User: What surface does this nanobody cover on its target, a CesT family type III secretion chaperone from Spartinivicinus?

Target: MVTLAALVDSLTKKLQISQWQISGDSTYQLDVDGSISLTLFTARQRVFIISAFGQLSDDLIDYPHQLARIYQLALLRASDYQDALITTDKKQMQLQRQLVLNGLTSDQFEAAISAQLNYADELLLIIQQSHSQKLTNSNVWFP

Starting binder: DVQLVESGGGLVQPGGSLRLSCAASESVFSLRAIAWYRQGPGEQRELVAVIYGDGFIDYADSVKGRFTISRDNAKNMVYLLMSNLRPEDTAVYYCNRSPNGPWGQGTQVTVSS

The two are predicted to dock like this:
């Protein structure tokens, strides 16, 4: 029977990771370049892979536009990614995926993490293209 | 903590080519996207090209068809091959994982006759 510890060990060696934070409940956490917090744990014979990242705007004008962009991306990528996208009360994004532990290989585990981080990077880049609507502001004119 | 170092810039004539290099000091993030940005005189920094961990690539419309981004994960290198260069491509070019910074010194590309 494969364990999360064995999967993490394999990933650690392959990617030369040195910074896992491990809690007493066998929860693994990694700070990916200070921009993505990756959390791994098991429950009910599943491995949970959770990335938390990004900061959505507090601006009442920019925030709805950011939401529209991330949901449009999620729709475009619906067949490509198996992750659930969540926005939190603290205006942070999360991607969540579950894998059945029984029969899970190290290659499948790595591929799932790679896909989730790739999706997170797409989301980070799309929200950082957010601009004020200068054209709307500059075109507002009344006699 | 991971540092990205740009190189390969220079002076080139219109229509010429250059290859920029982005070297990572650590191997850990072959899984992350790497992007090239540029900043021309008096302009804001703009995204030029991105290569994602899975190999997916996207380009700004202004460079599509002329620039090619690639990566060599074994060497921790990302490249930007710039062809058919125009004076409007003159800028300091930066590579980064995210527009959040910190930014390196970049590499100057000057396209001038």
């Amino acid at each position: 029977m494969v364990t999360l510890a064995a999967l993490v060990d394999s990933l650690t060696k392959k990617l030369q990771i040195s910074q896992w934070q491990i809690s007493g409940d066998s929860t693994y956490q990694l700070d990916v370049d200070g921009s993505i917090s990756l959390t791994l744990f098991t429950a009910r014979q599943r491995v949970f892979i959770i990335s938390a990242f990004g900061q959505l705007s507090d601006d009442l004008i920019d925030y709805p536009h950011q939401l529209a962009r991330i949901y449009q991306l999620a729709l475009l990528r619906a067949s490509d990614y198996q992750d659930a996208l969540i926005t939190t009360d603290k205006k942070q994004m999360q991607l969540q995926r579950q894998l059945v532990l029984n029969g899970l290989t190290s290659d499948q585990f790595e591929a799932a993490i790679s896909a989730q981080l790739n999706y997170a990077d797409e989301l980070l880049l799309i929200i950082q293209q957010s601009h004020s609507q200068k054209l709307t502001n500059s075109n507002v004119w009344f006699p | 903590d991971v540092q990205l170092v740009e190189s390969g810039g220079g002076l080139v004539q219109p229509g010429g080519s250059l290859r920029l290099s982005c070297a990572a000091s650590e191997s850990v993030f072959s899984l992350r996207a790497i992007a090239w940005y540029r900043q021309g005189p008096g302009e804001q920094r703009e995204l030029v090209a991105v290569i994602y961990g899975d190999g997916f690539i996207d380009y700004a419309d202004s460079v599509k068809g002329r620039f090619t981004i690639s990566r060599d994960n074994a060497k921790n290198m990302v490249y930007l091959l710039m062809s058919n260069l125009r004076p409007e491509d003159t800028a300091v070019y930066y590579c980064n994982r995210s527009p959040n910074g910190p930014w390196g010194q970049g590499t100057q590309v000057t396209v001038s006759s």

Expert: It covers a target helix bearing Leu117, Asn118, Asp121, Glu122 and Leu125, plus a neighbouring patch around Val32 and Asp33. The binder's Tyr52 lies against the helix, while its Arg32 forms salt bridges with Asp33 and Asp121. Numbering is sequential along each chain and follows no antibody scheme. All structures and outcomes here are computed, with no experimental check.

User: Taking the starting binder as the reference, tell me plainly whether Tyr52Val/Gly53Leu/Arg97Leu helps or harms binding.

Expert: It harms predicted binding greatly. In the reference, CDR2's Tyr52 rests on target Asn118, Asp121, Glu122 and Leu125, the Gly53 backbone hydrogen-bonds to Asn118, and CDR3's Arg97 pairs with target Asp33. The new design has no reliable placement, and no single replacement can be blamed.

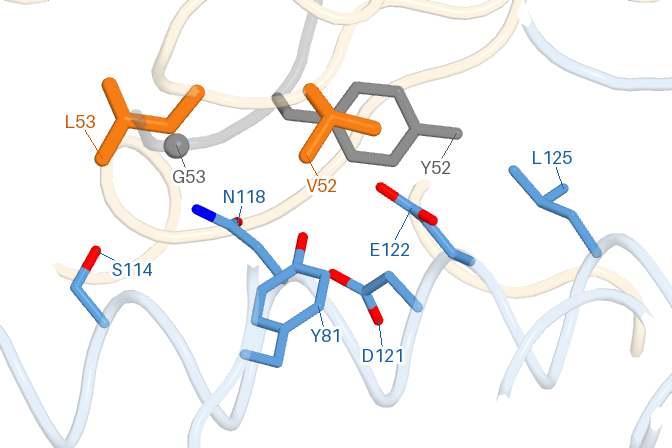
Tyr52Val and Gly53Leu near target Asn118, Asp121 and Leu125, with old side chains gray, new ones orange and target residues blue. Dashes in these pictures mark polar contacts in a single prediction; the description keeps to bonds found in a majority of the models.

User: Does binding get worse or better with Leu31Trp/Gly53Asp?

Expert: Much worse, the prediction says. Leu31 in CDR1 normally nestles against target Leu15, Ser114 and Leu117. Tryptophan may crowd that spot, and aspartate may disturb the binder's backbone bond to Asn118 on an acidic helix, but the modelled complex is too uncertain to tell.

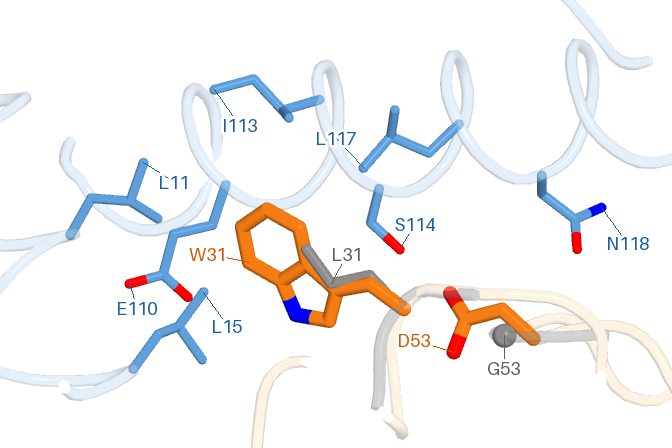
Leu31Trp and Gly53Asp beside target Leu15, Ser114, Leu117 and Asn118.

User: Is Leu31Ile/Tyr52Phe/Ser98Asn an improvement?

Expert: No, predicted binding is neither better nor worse, so the reference stays. Ile31 keeps only target Leu117, Phe52 keeps the tyrosine's partners except Leu125, and Asn98 in CDR3 grazes target Ser35. This suggests that the hydroxyl of Tyr52 is dispensable.

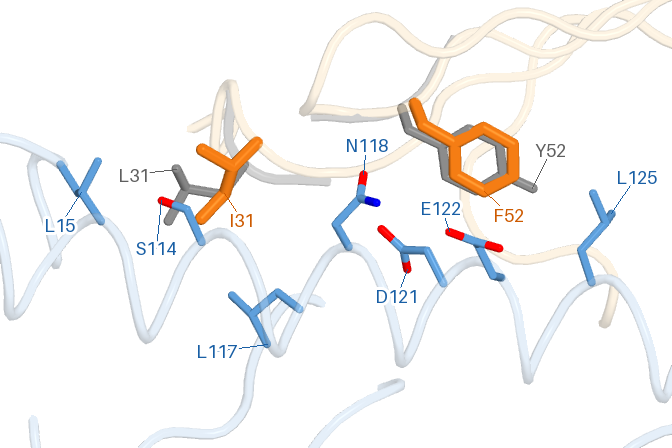
Tyr52Phe and Leu31Ile with target Leu117, Asn118, Asp121 and Glu122.

User: Predict the consequence of Phe29Tyr/Tyr52Met/Ser98Phe for target engagement.

Expert: Probably weaker engagement. The binder's Phe29 and Ser98 have no stable contacts in the reference, so losing the ring at 52 is a natural suspect. However, three residues change together, and the design cannot be placed with confidence.

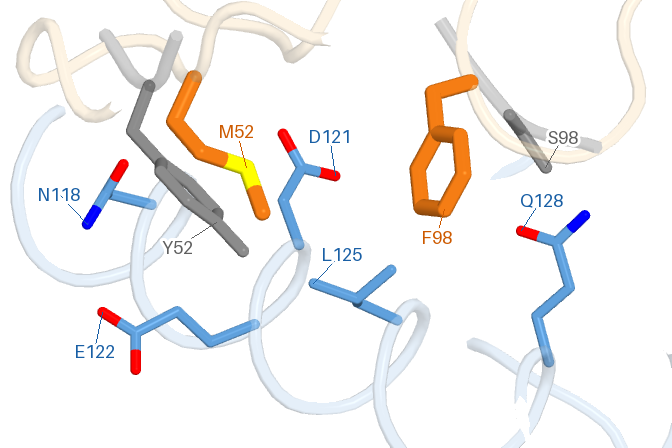
Tyr52Met and Ser98Phe near target Asp121, Glu122, Leu125 and Gln128.

User: Does Asp58Phe lose or gain affinity relative to the reference?

Expert: It loses predicted affinity. Asp58 in CDR2 has no consistent target partner here, and the phenylalanine design has no dependable pose, so contacts do not explain the loss.

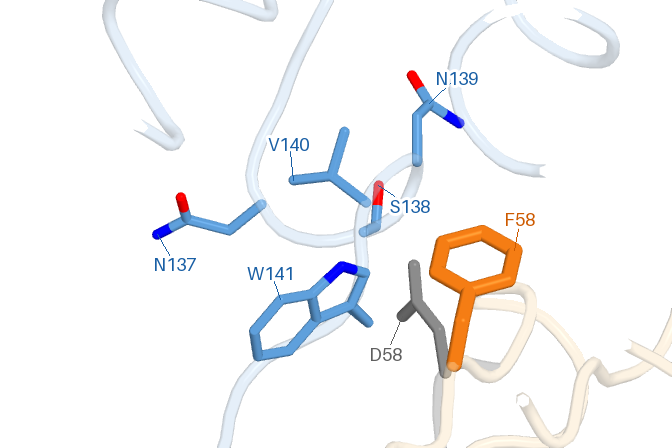
Asp58Phe beside the target stretch from Asn137 to Trp141.

User: Does Tyr52Ile alone help or harm?

Expert: It harms modelled binding severely, leaving no trustworthy pose. This design isolates binder position 52. Isoleucine is hydrophobic too, but its shorter, branched side chain presumably cannot spread across the target helix as a flat ring does.

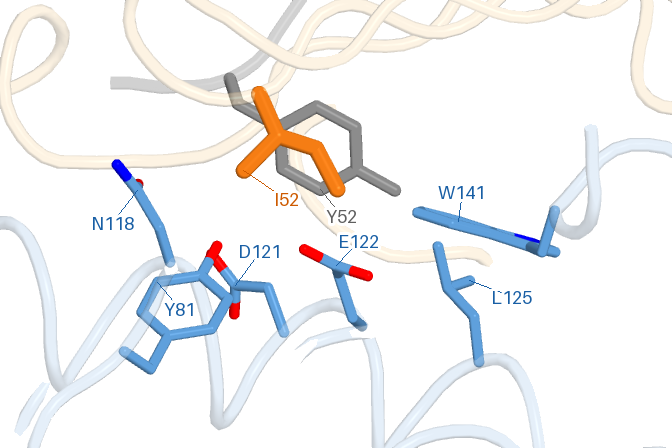
Tyr52Ile with target Asn118, Asp121, Glu122 and Leu125.

User: Is binding worse or better with Phe56Arg?

Expert: Far better in the prediction, and this design becomes the reference. Phe56 in CDR2 only brushes target Arg77, whereas arginine forms a salt bridge with target Glu122 and a hydrogen bond to Tyr81. These polar contacts apparently outweigh the nearby positive charge of Arg77.

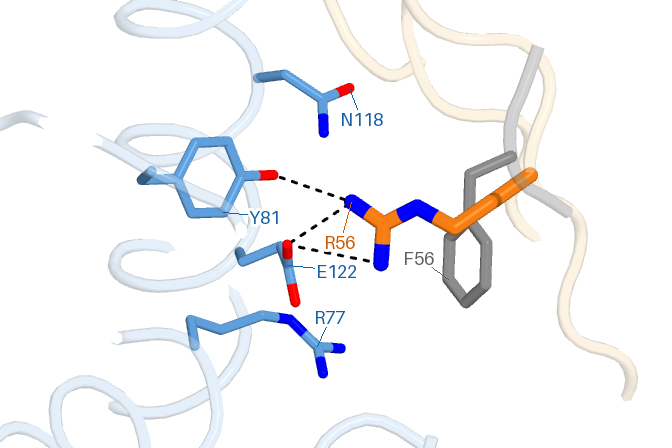
Phe56Arg among target Arg77, Tyr81 and Glu122.

User: Does Ala33His/Tyr59Thr improve on that?

Expert: No, it is a large predicted regression, with no reliable placement. Ala33 in CDR1 sits against target Asp121 and hydrogen-bonds to it through the backbone, so histidine may simply not fit. Tyr59 in CDR2 has no stable target contact, though its replacement could also contribute.

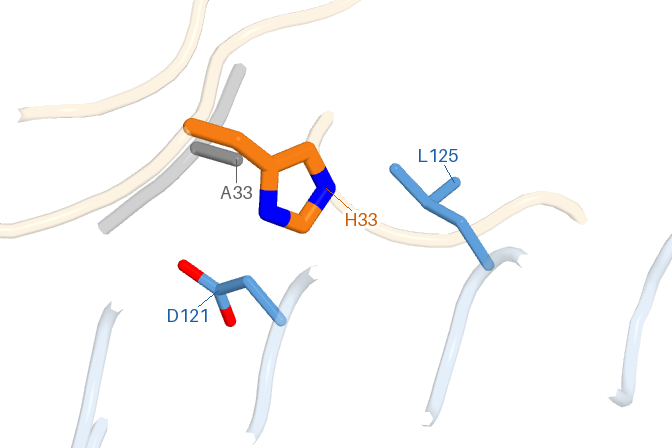
Ala33His beside target Asp121 and Leu125.

User: What do you predict Pro99Asn does to engagement?

Expert: Probably no change, so it is not kept. Pro99 in CDR3 leans on target Leu124 and Gln128, while asparagine gives up Leu124 and hydrogen-bonds to Gln128. Elsewhere, binder Ser98 gains contacts with Asp121 and Leu125, and binder Tyr37 loses Gln128. The gains and losses seem to cancel.

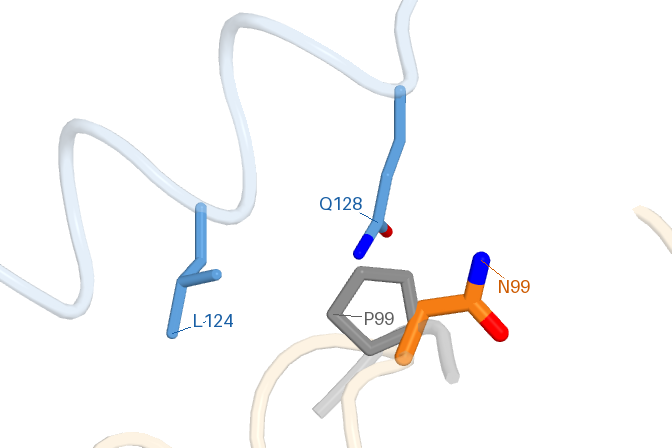
Pro99Asn next to target Leu124 and Gln128.

User: Is affinity lost or gained with Val28Ile/Asn100Gln?

Expert: Predicted affinity rises, and both replacements join Arg56 in the reference. In CDR1, residue 28 switches from target Ile17 to Val32. In CDR3, the longer Gln100 hydrogen-bonds to the backbone of target Gln55, where asparagine has no regular partner. Binder Arg97 also gains a bond to the Asp33 backbone and Pro99 reaches Leu125, while Leu31 leaves Leu15. Either replacement, or both, could be responsible.

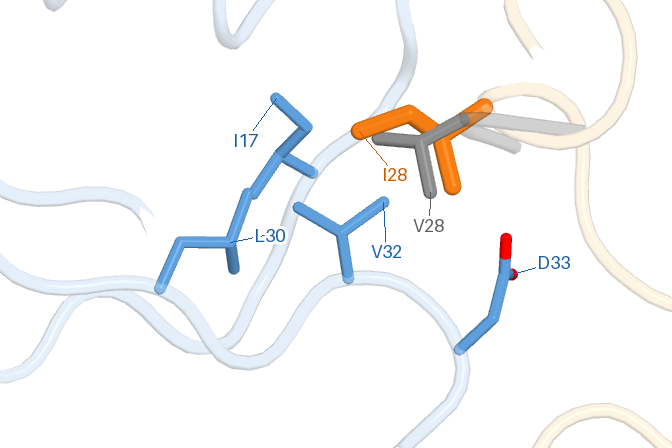
Val28Ile with target Ile17, Leu30, Val32 and Asp33.

User: Plainly, does Leu31Pro/Tyr52Phe/Pro99Arg help or harm?

Expert: It helps predicted binding, and all three enter the reference. Locally, little is gained: Pro31 loses target Leu117, Phe52 retains Glu122 and Leu125, and Arg99 keeps Gln128 but loses Leu125.

However, the binder shifts. Its Ser27 now hydrogen-bonds to target Asp33, Ile28 meets Leu30, and Phe29 meets Leu11. In exchange, binder Val2 leaves Asp33, Ser27 releases the Leu15 backbone, and Arg32 releases Ser35. The benefit may come from reseating CDR1, though no one replacement can be credited.

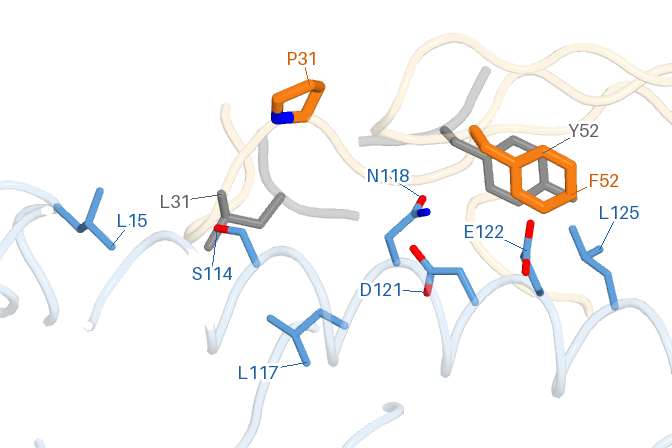
Tyr52Phe and Leu31Pro near target Leu15, Leu117, Glu122 and Leu125.

User: Does Asp58Gln make binding worse or better?

Expert: Most likely neither, by the prediction, and the reference stands. Binder Asp58 now lies against target Leu135 and Asn137, while glutamine touches Trp141 instead, apparently an even trade.

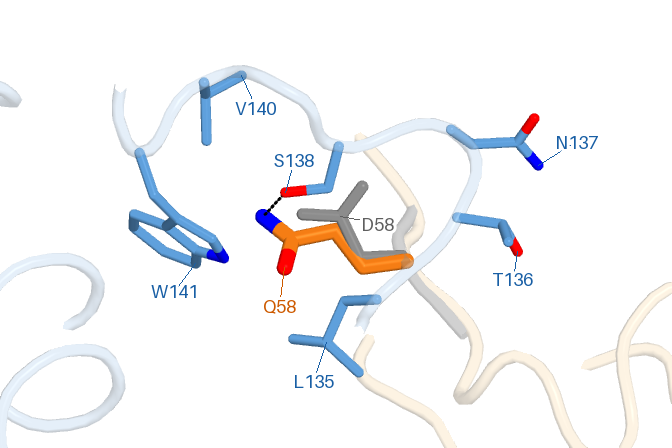
Asp58Gln alongside target Leu135, Asn137 and Trp141.

User: Does Phe52Trp/Ser98Asp represent an improvement?

Expert: No, a predicted regression. Trp52 keeps target Glu122 and Leu125 and adds Asp121, while residue 98 goes from skimming Leu124 and Gln128 to skimming Ser35. Binder Ile28 and Arg99 gain packing, but Arg32 loses target Leu117. The bigger ring may unsettle its neighbours, or the acidic surface may repel Asp98; this design cannot separate the two.

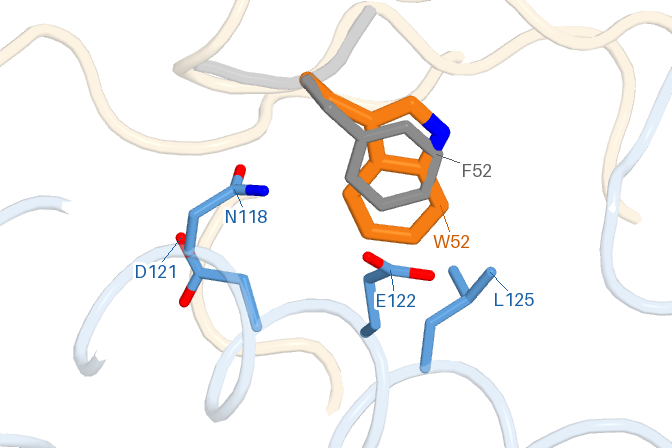
Phe52Trp against target Asn118, Asp121, Glu122 and Leu125.

User: Predict how Arg56Tyr affects engagement.

Expert: Probably weaker engagement. The salt bridge to target Glu122 disappears, tyrosine makes only glancing contact with target Trp141, and binder Asp54 loses its hold on Asn118. Both aromatic residues tried at 56 trail arginine, which suggests that charge matters here.

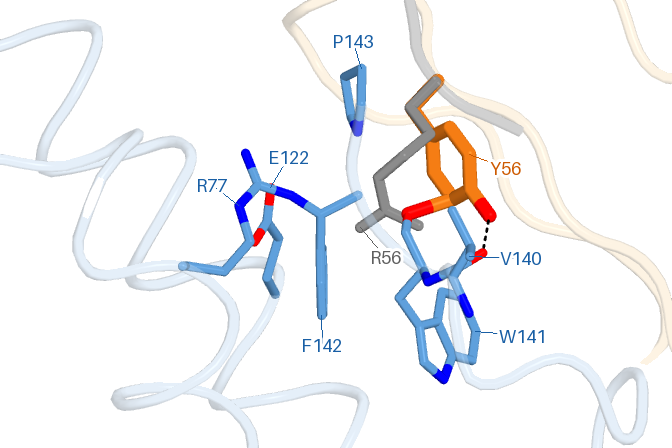
Arg56Tyr with target Arg77, Glu122 and Trp141.

User: Does Ser27Leu/Arg97Tyr lose or gain affinity against the reference?

Expert: Neither gain nor loss is expected, so it is not adopted. Leu27 cannot make serine's hydrogen bond to target Asp33, and Tyr97 loses arginine's faint contact with the same residue. New contacts may compensate: binder Ile28 reaches target Ile17, and Ser98 bonds to and rests on Asp121.

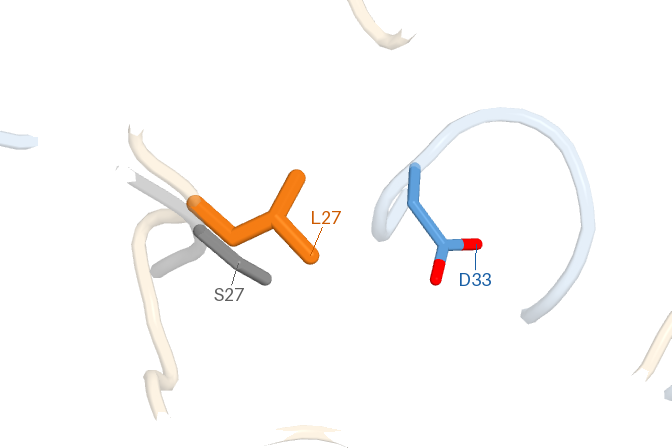
Ser27Leu beside target Asp33.

User: Which design is best overall?

Expert: The one carrying Val28Ile/Leu31Pro/Tyr52Phe/Phe56Arg/Pro99Arg/Asn100Gln. It is predicted to bind far better than the start, with a confidently modelled interface.

Its sequence: DVQLVESGGGLVQPGGSLRLSCAASESIFSPRAIAWYRQGPGEQRELVAVIFGDGRIDYADSVKGRFTISRDNAKNMVYLLMSNLRPEDTAVYYCNRSRQGPWGQGTQVTVSS

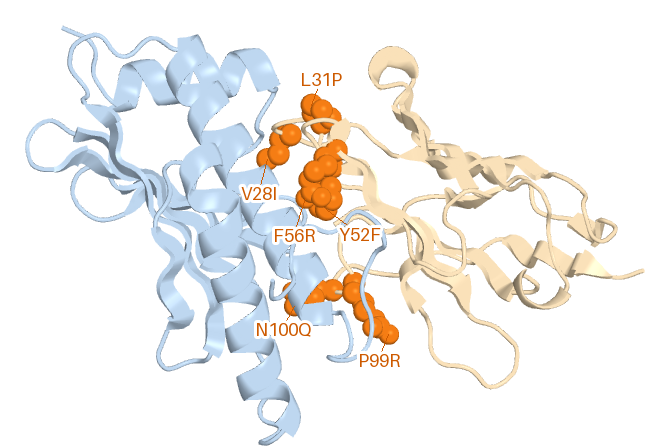
The whole final complex, with the target pale blue, the binder pale orange and side chains that differ from the start as orange spheres.

User: What does this target want from a binder?

Expert: The predictions favor positive charges facing its acidic residues: binder Arg56 at Glu122, the clearest single gain, and Arg32, never varied, between Asp33 and Asp121. At binder position 52 they favor tyrosine or phenylalanine lying across target Glu122 and Leu125.

In the best design, hydrophobic Ile28 and Phe29 cover the target patch around Leu11, Leu30 and Val32, while small Ala33 and Gly53 make backbone bonds to target Asp121 and Asn118. Binder Leu47, Asp58 and Tyr59 extend the interface to the target loop from Leu135 to Asn137. Binder positions 27, 31, 97 and 99 appear more forgiving.

The predictions argue against isoleucine at 52, phenylalanine or tyrosine at 56, and phenylalanine at 58. Valine, methionine or tryptophan at 52, tryptophan at 31, and larger residues at 33 or 53 also look risky, although that evidence comes only from combined replacements.